Q: The target is TsaB from Bacteroidota, the tRNA (adenosine(37)-N6)-threonylcarbamoyltransferase complex dimerization subunit type 1.

Target sequence: MILALETSTKNCSVALFKDQELLQLIEAQSDQYIHSEKLHLFIAEALKKAEIKADQLEAIAVGSGPGSYTGLRIGVASAKALAYSLSIPLISAKGTELLVAAALESQEFPDDAILHPMIDARRMEVYTAAYNLATNQWTEVEAKILEEGAYSDAGQHYFFGDGAPKAQEMLESERHHFLNIPFPSASNFRQLASQKLEAKAFEDVAYFEPFYLKEFAAQKPKSVF

Starting minibinder: MKTKREVFKEAAKNIKIKSKKARALLEKILKAEDEDDEVFFAKLRAVVQVFDGITPEELLKKL

Predicted starting complex, target first:
Amino acid sequence: MILALETSTKNCSVALFKDQELLQLIEAQSDQYIHSEKLHLFIAEALKKAEIKADQLEAIAVGSGPGSYTGLRIGVASAKALAYSLSIPLISAKGTELLVAAALESQEFPDDAILHPMIDARRMEVYTAAYNLATNQWTEVEAKILEEGAYSDAGQHYFFGDGAPKAQEMLESERHHFLNIPFPSASNFRQLASQKLEAKAFEDVAYFEPFYLKEFAAQKPKSVF
Amino acid sequence: MKTKREVFKEAAKNIKIKSKKARALLEKILKAEDEDDEVFFAKLRAVVQVFDGITPEELLKKL
Repeated sequence: MILALETSTKNCSVALFKDQELLQLIEAQSDQYIHSEKLHLFIAEALKKAEIKADQLEAIAVGSGPGSYTGLRIGVASAKALAYSLSIPLISAKGTELLVAAALESQEFPDDAILHPMIDARRMEVYTAAYNLATNQWTEVEAKILEEGAYSDAGQHYFFGDGAPKAQEMLESERHHFLNIPFPSASNFRQLASQKLEAKAFEDVAYFEPFYLKEFAAQKPKSVF
Repeated sequence: MKTKREVFKEAAKNIKIKSKKARALLEKILKAEDEDDEVFFAKLRAVVQVFDGITPEELLKKL
């Protein structure tokens, strides 16, 4: 049994898997960032509905971001505490990976498809990476300022995530496709979690931290005044 | 007057957790004076609610 948490966006989600079978999914969207109380009510509900105890879990999976600083701190702290207290491994995936998993489950794509998960950042920025379907290769996750004329290279480009809508008017093209997949979900761990468990691709529970794309330079005034 | 964290620390001392490792983690969480409240309560809830089936707020009502 694998318990998965995703808290980096407006969608807070908890999923429970047996192998690759989704047993429970508890999720809700809010304009406010998640509180630890709500997350743990979702965890309790998932376990209760599946009629399993926490000691039957074999791994904890958690979304690592990028995304909401507050949401990531709550989700990752909870996952680390669960994994440590149960003496089970901790697995992670980025929100960009979870979004691509959702897209691949939602439809078939042409051979020349390039998938662009986009997570809303401040202003006209997104956190994004590109996944090339034919090569199974990823670019690095970056904070990108959306500019007209971007994504003009060959292939069929697919955009999704809660960062994609603000790009839609600017990036209109016959080779540009916008999917309605706004948030990563803990349910998107279905294949990723079991693959990482089998490969023993675990995080260090003591030192694992959310993926903070921008350096935590404490915001400092431009002047002393 | 006691802070919210101090009240919950006192209540949490009465929790019986069978797992030795989880109980040791709970004790470390309760001693952590320098953590911000969001992280403290996330860790506390992870141990208390999953293993004991109650929230810290519910635990307070039983006192």

A: Every structure and binding outcome here is predicted from a model, not measured.

Q: The first step changes the binder by A to D at position 22, L to F at position 25 and E to Q at position 38. Is binding tighter or looser?

A: Looser, by prediction. In the parent sequence, L25 on helix 2 rests against the target's A81 and Y84, while A22 and E38 only graze the target. The variant has no reliable placement, so no single substitution can be blamed.

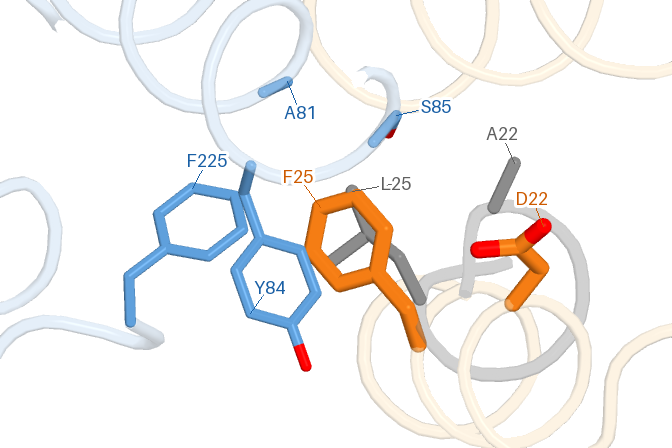
L to F at position 25 and A to D at position 22 near the target's A81, Y84 and S85, with old side chains gray, new ones orange and target residues blue. In every panel, a dashed line is a polar contact in that particular model; a bond that most other predictions lack is treated as absent in the text.

Q: Determine whether binding rises after D to A at position 36, E to V at position 38 and V to Y at position 50.

A: No, predicted binding falls, and the docking becomes uncertain. Alanine cannot keep the binder's D36 salt bridge to the target's R73, and tyrosine may be too bulky where valine meets the target's L82.

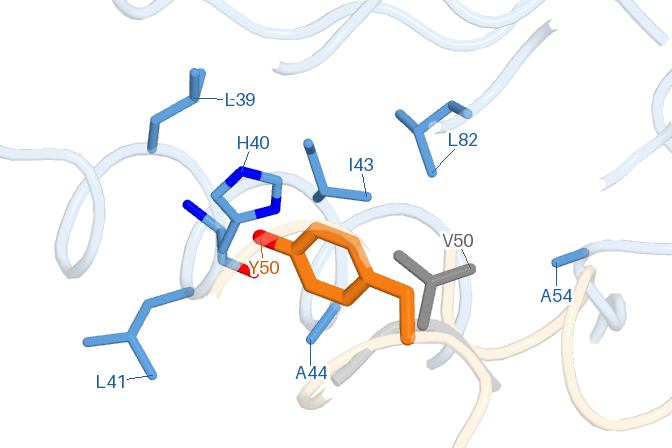
V to Y at position 50, overlaid on the parent's pose, near the target's I43, A54 and L82.

Q: Statement: F to K at position 51 would impair recognition. True?

A: Not true; predicted recognition stays steady. The binder's loop residue F51 lies against the target's S85 and L86, whereas lysine finds no lasting contact. That packing seems dispensable here.

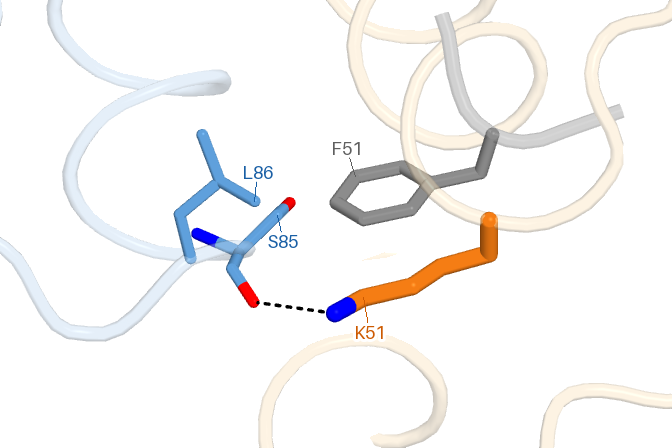
F to K at position 51, beside the target's S85 and L86.

Q: Do K to S at position 21, A to V at position 42 and Q to H at position 49 hurt binding?

A: Yes, they are predicted to hurt, leaving no trustworthy pose. The parent's K21 touches the target's Y84 and hydrogen-bonds to S87, which the shorter serine may not reach. Its A42 and Q49 both hydrogen-bond with the target's H40, so several contacts are at risk together.

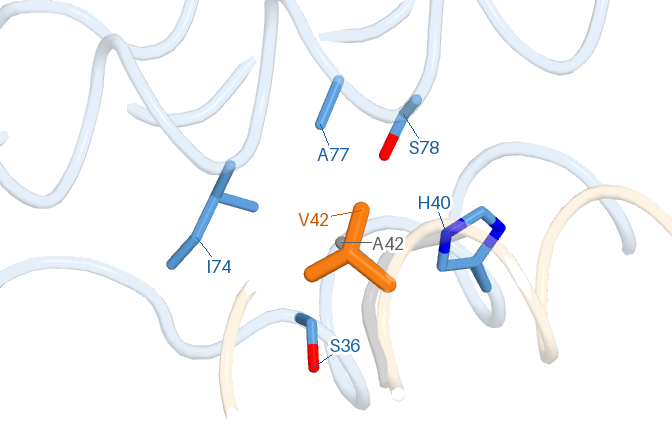
A to V at position 42, near the target's H40 and I74.

Q: Is the interaction likely to be reinforced by F to L at position 41, A to R at position 42 and V to L at position 50?

A: No, it is predicted to be undermined, again without a dependable pose. On binder helix 3, F41 hardly meets the target, but A42 and V50 sit against the target's I74 and L82. Larger residues may crowd those sites.

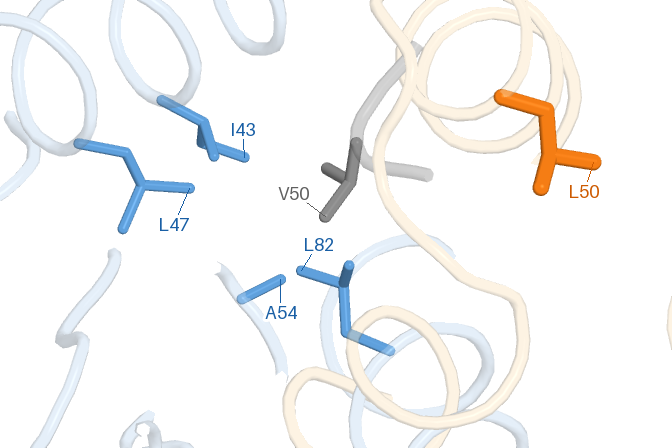
V to L at position 50, overlaid on the parent's pose, near the target's I43, L47 and L82.

Q: With L to F at position 25, D to P at position 36 and A to I at position 46, should we expect improvement?

A: No, expect no meaningful change. The binder's F25 keeps the target's A81 and Y84 and adds F225, while I46 extends from the target's L82 to H40 and S78. Proline touches the target's R73 but forfeits the salt bridge, so gains and losses may cancel.

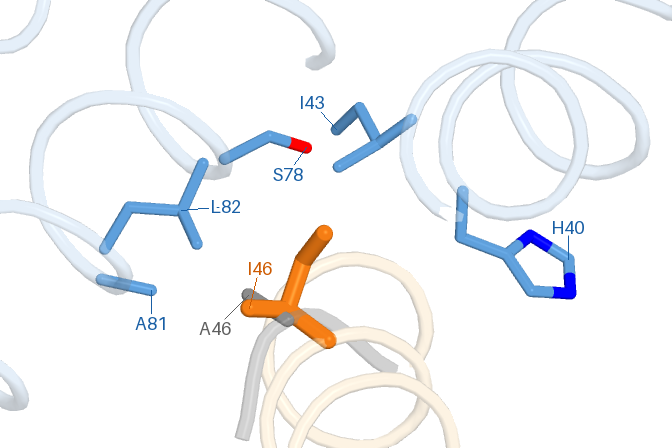
A to I at position 46, near the target's H40, S78 and L82.

Q: Is binding tighter or looser with E to A at position 38 and A to E at position 46?

A: Far looser in the prediction, with no credible docking. The binder's A46 faces the target's hydrophobic L82, where burying a carboxylate is plausibly costly, though the other substitution may contribute.

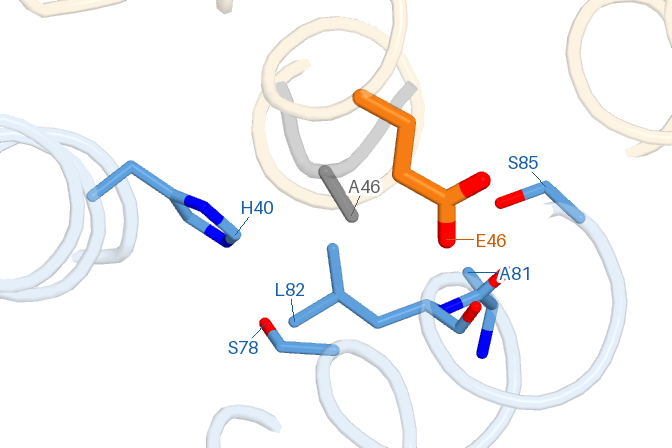
A to E at position 46, overlaid on the parent's pose, near the target's H40, A81 and L82.

Q: Determine whether binding rises after A to E at position 24.

A: Yes, predicted binding rises, and this becomes the parent sequence. Alanine on helix 2 has no stable contact, while the longer glutamate just brushes the target's Y84. The binder's Q49 also gains the target's I43, but these small changes hardly explain the improvement.

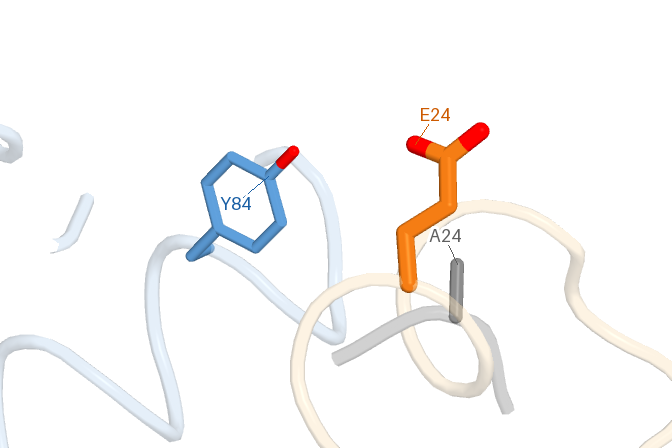
A to E at position 24, beside the target's Y84.

Q: Statement: L to R at position 25 with V to I at position 47 would impair recognition. True?

A: True, predicted recognition is impaired. Arginine hydrogen-bonds to the target's Y84 backbone and S87 but gives up leucine's packing on A81 and F225. The binder's I47 reaches the target's A81, and the pose shifts. The new polar contacts apparently fail to compensate.

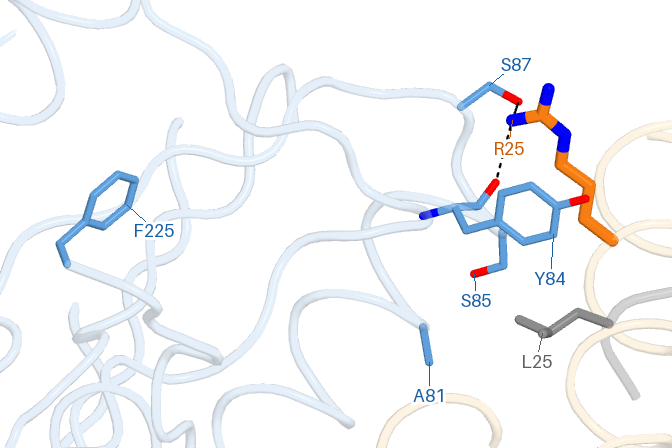
L to R at position 25, near the target's A81, Y84 and S87.

Q: Does E to M at position 38 hurt binding?

A: Yes, it hurts predicted binding. In the current parent, this helix 3 glutamate hydrogen-bonds to the target's S36 and lies against I74. Methionine trades both for contact with the target's T70, suggesting the site prefers a good hydrogen-bond acceptor.

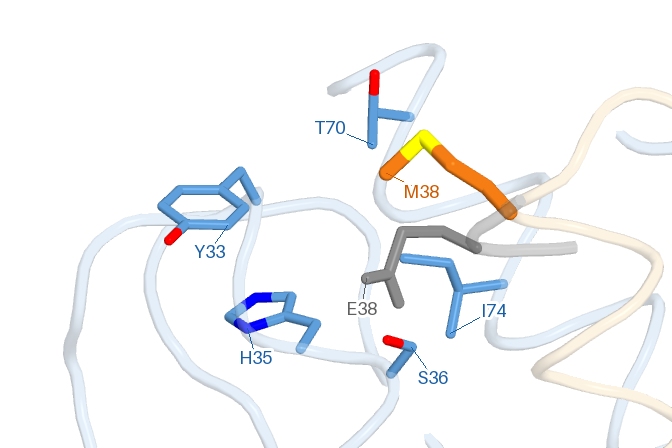
E to M at position 38, near the target's S36, T70 and I74.

Q: Is the interaction likely to be reinforced by A to I at position 46 alone?

A: No, it is predicted to stay as is. Isoleucine adds the target's H40, S78 and A81 to alanine's L82 contact, but the binder's A42 loses its backbone hydrogen bond to H40. The larger side chain seems to fit without net benefit.

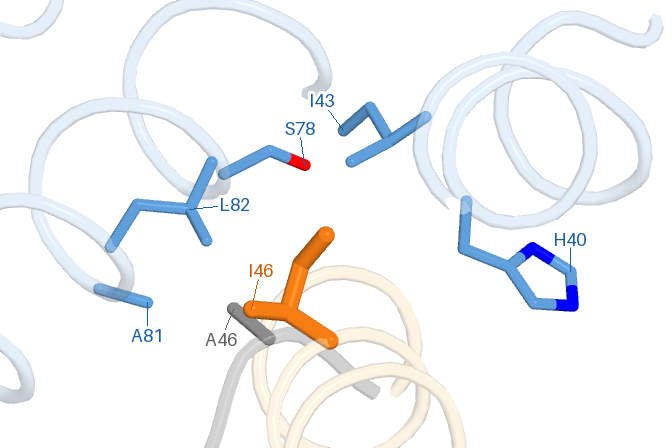
A to I at position 46, among the target's H40, S78, A81 and L82.

Q: With L to F at position 25 and K to E at position 28, should we expect improvement?

A: No, expect a decline. Phenylalanine meets the same target residues as leucine, A81, Y84 and F225, and binder position 28 skims the target's V224 with either charge. The contacts leave this result unexplained.

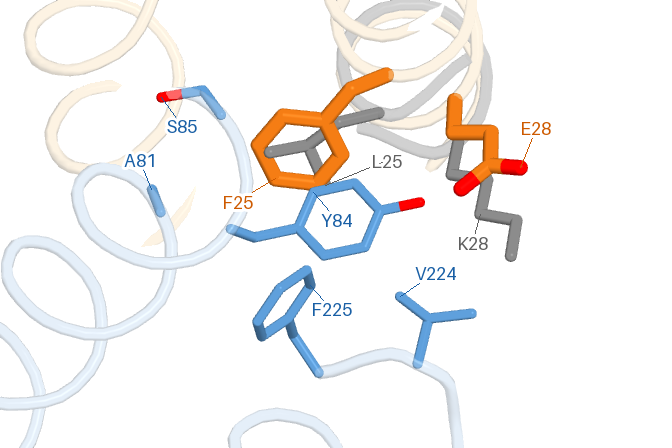
L to F at position 25 and K to E at position 28, near the target's Y84, V224 and F225.

Q: Is binding tighter or looser with K to R at position 28 and K to Q at position 43?

A: Tighter, by prediction, and both substitutions join the parent sequence. Arginine's guanidinium hydrogen-bonds to the target's Y84 and the backbone of V224, which lysine only skims. At binder position 43, lysine's packing on the target's A77 and F225 gives way to glancing contacts. The hydrogen bonds may explain the gain, but neither substitution is tested alone.

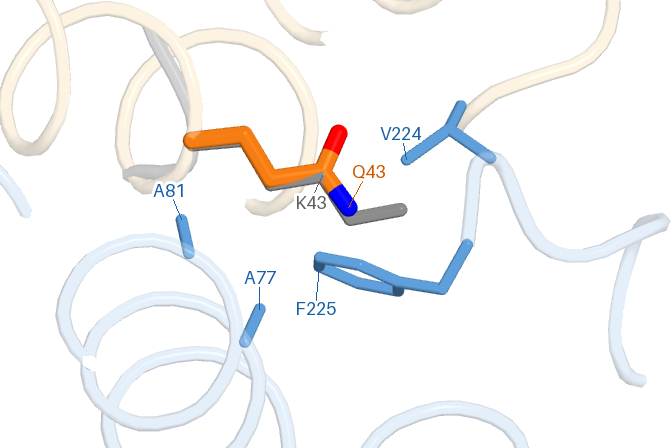
K to Q at position 43, near the target's A77, A81 and F225.

Q: Determine whether binding rises after A to V at position 32, D to A at position 36 and E to K at position 38.

A: No, predicted binding falls sharply. The binder's V32 gains packing on the target's V224, but A36 loses the salt bridge to the target's R73, and K38 loses the hydrogen bonds to S36. Replacing acidic residues and adding a positive charge near that arginine probably costs more than valine returns.

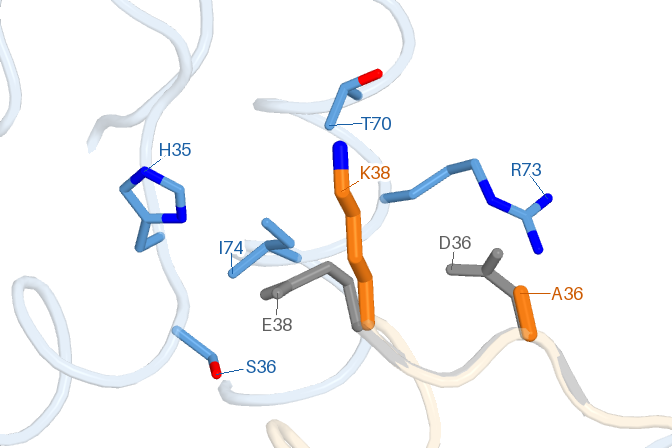
E to K at position 38 and D to A at position 36, near the target's S36 and R73.

Q: Statement: D to N at position 34, A to G at position 42 and Q to F at position 43 would impair recognition. True?

A: True, predicted recognition is severely impaired. The binder's N34 scarcely reaches the target, while F43 presses against the target's A77, A81, V224 and F225. Glycine loses alanine's contact with the target's I74 and may loosen helix 3. The binder's R28 also loses its hydrogen bond to Y84, so the cause is uncertain.

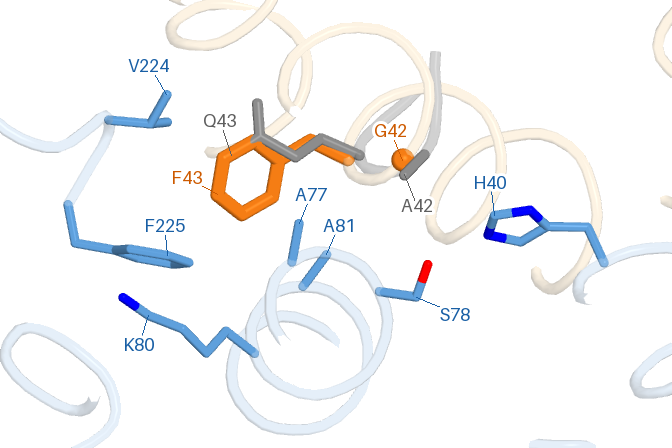
Q to F at position 43 and A to G at position 42, near the target's H40, A77 and F225.

Q: Do L to F at position 25, A to I at position 46 and Q to E at position 49 hurt binding?

A: No, they help predicted binding greatly, and all enter the parent sequence. The binder's F25 keeps the target's A81 and Y84 while leaving V224 and F225, and I46 adds H40 and A81 to S78 and L82. Its E49 exchanges a hydrogen bond to the target's H40 backbone for packing on H40, L41 and A44. The binder's E38 also forms a salt bridge with the target's R73. This step cannot apportion the credit.

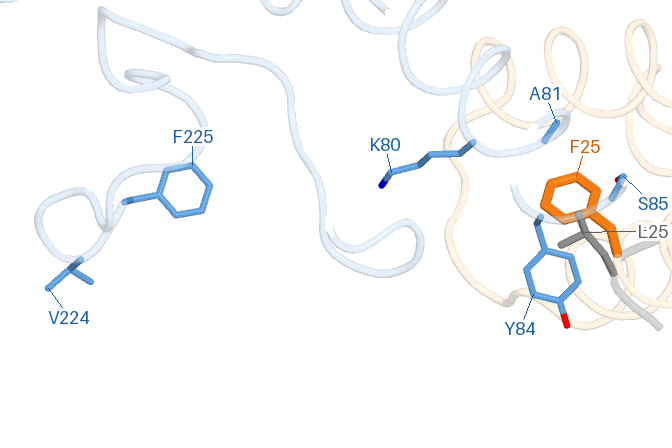
L to F at position 25, near the target's A81 and Y84.

Q: Is the interaction likely to be reinforced by F to L at position 25?

A: No, it is predicted to be strongly undermined. Leucine retains the target's A81 and Y84 and even regains F225, so the contacts do not explain the loss. An aromatic ring may suit the surface beside Y84 better, although earlier variants carrying it show no gain, suggesting that its value depends on the surrounding sequence.

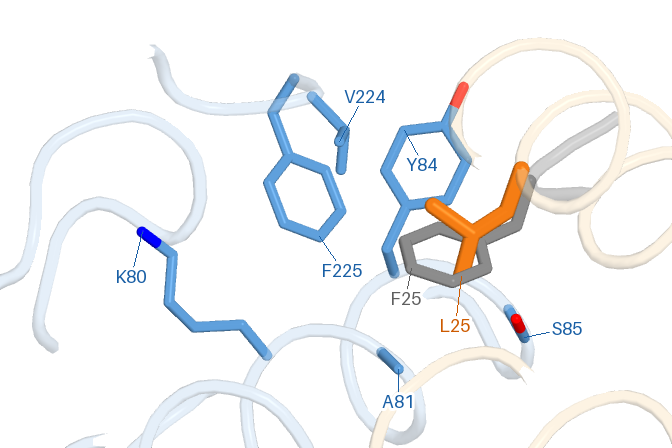
F to L at position 25, near the target's A81, Y84 and F225.

Q: Which design is best overall?

A: The parent carrying E24, F25, R28, Q43, I46 and E49, which has a confidently modelled interface and is predicted to bind far better than the start.

Final sequence: MKTKREVFKEAAKNIKIKSKKAREFLERILKAEDEDDEVFFAQLRIVVEVFDGITPEELLKKL

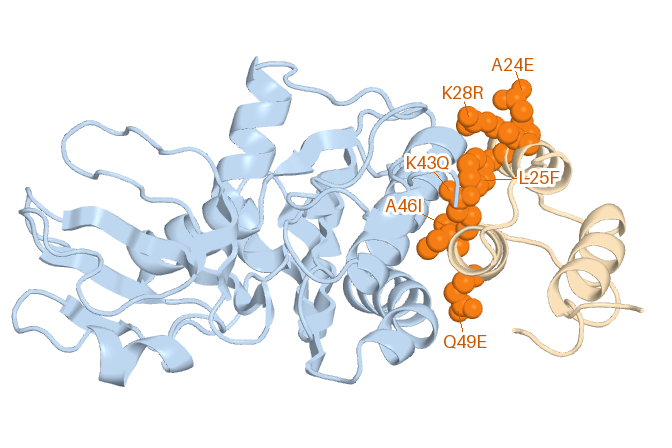
The final complex, with the target pale blue, the binder pale orange and side chains that differ from the start as orange spheres.

Q: What does this target want from a binder?

A: The predictions favor binder helix 2 covering the target's A81 and Y84, with phenylalanine at position 25 in this sequence, flanked by K21 and by E24, which hydrogen-bonds to Y84 in the final model. They favor acidic residues at binder positions 36 and 38, facing the target's R73. Along helix 3, the best design places a small alanine at position 42 against the target's I74, and hydrophobic I46 and V50 against L82, with E49 beside H40. R28 and Q43 are supported only as a pair, and F51 appears replaceable.

The predictions disfavor methionine at binder position 38 and reverting position 25 to leucine. Combined substitutions also caution against a charge at position 25 or 46, lysine at 38, replacing A42 and enlarging V50.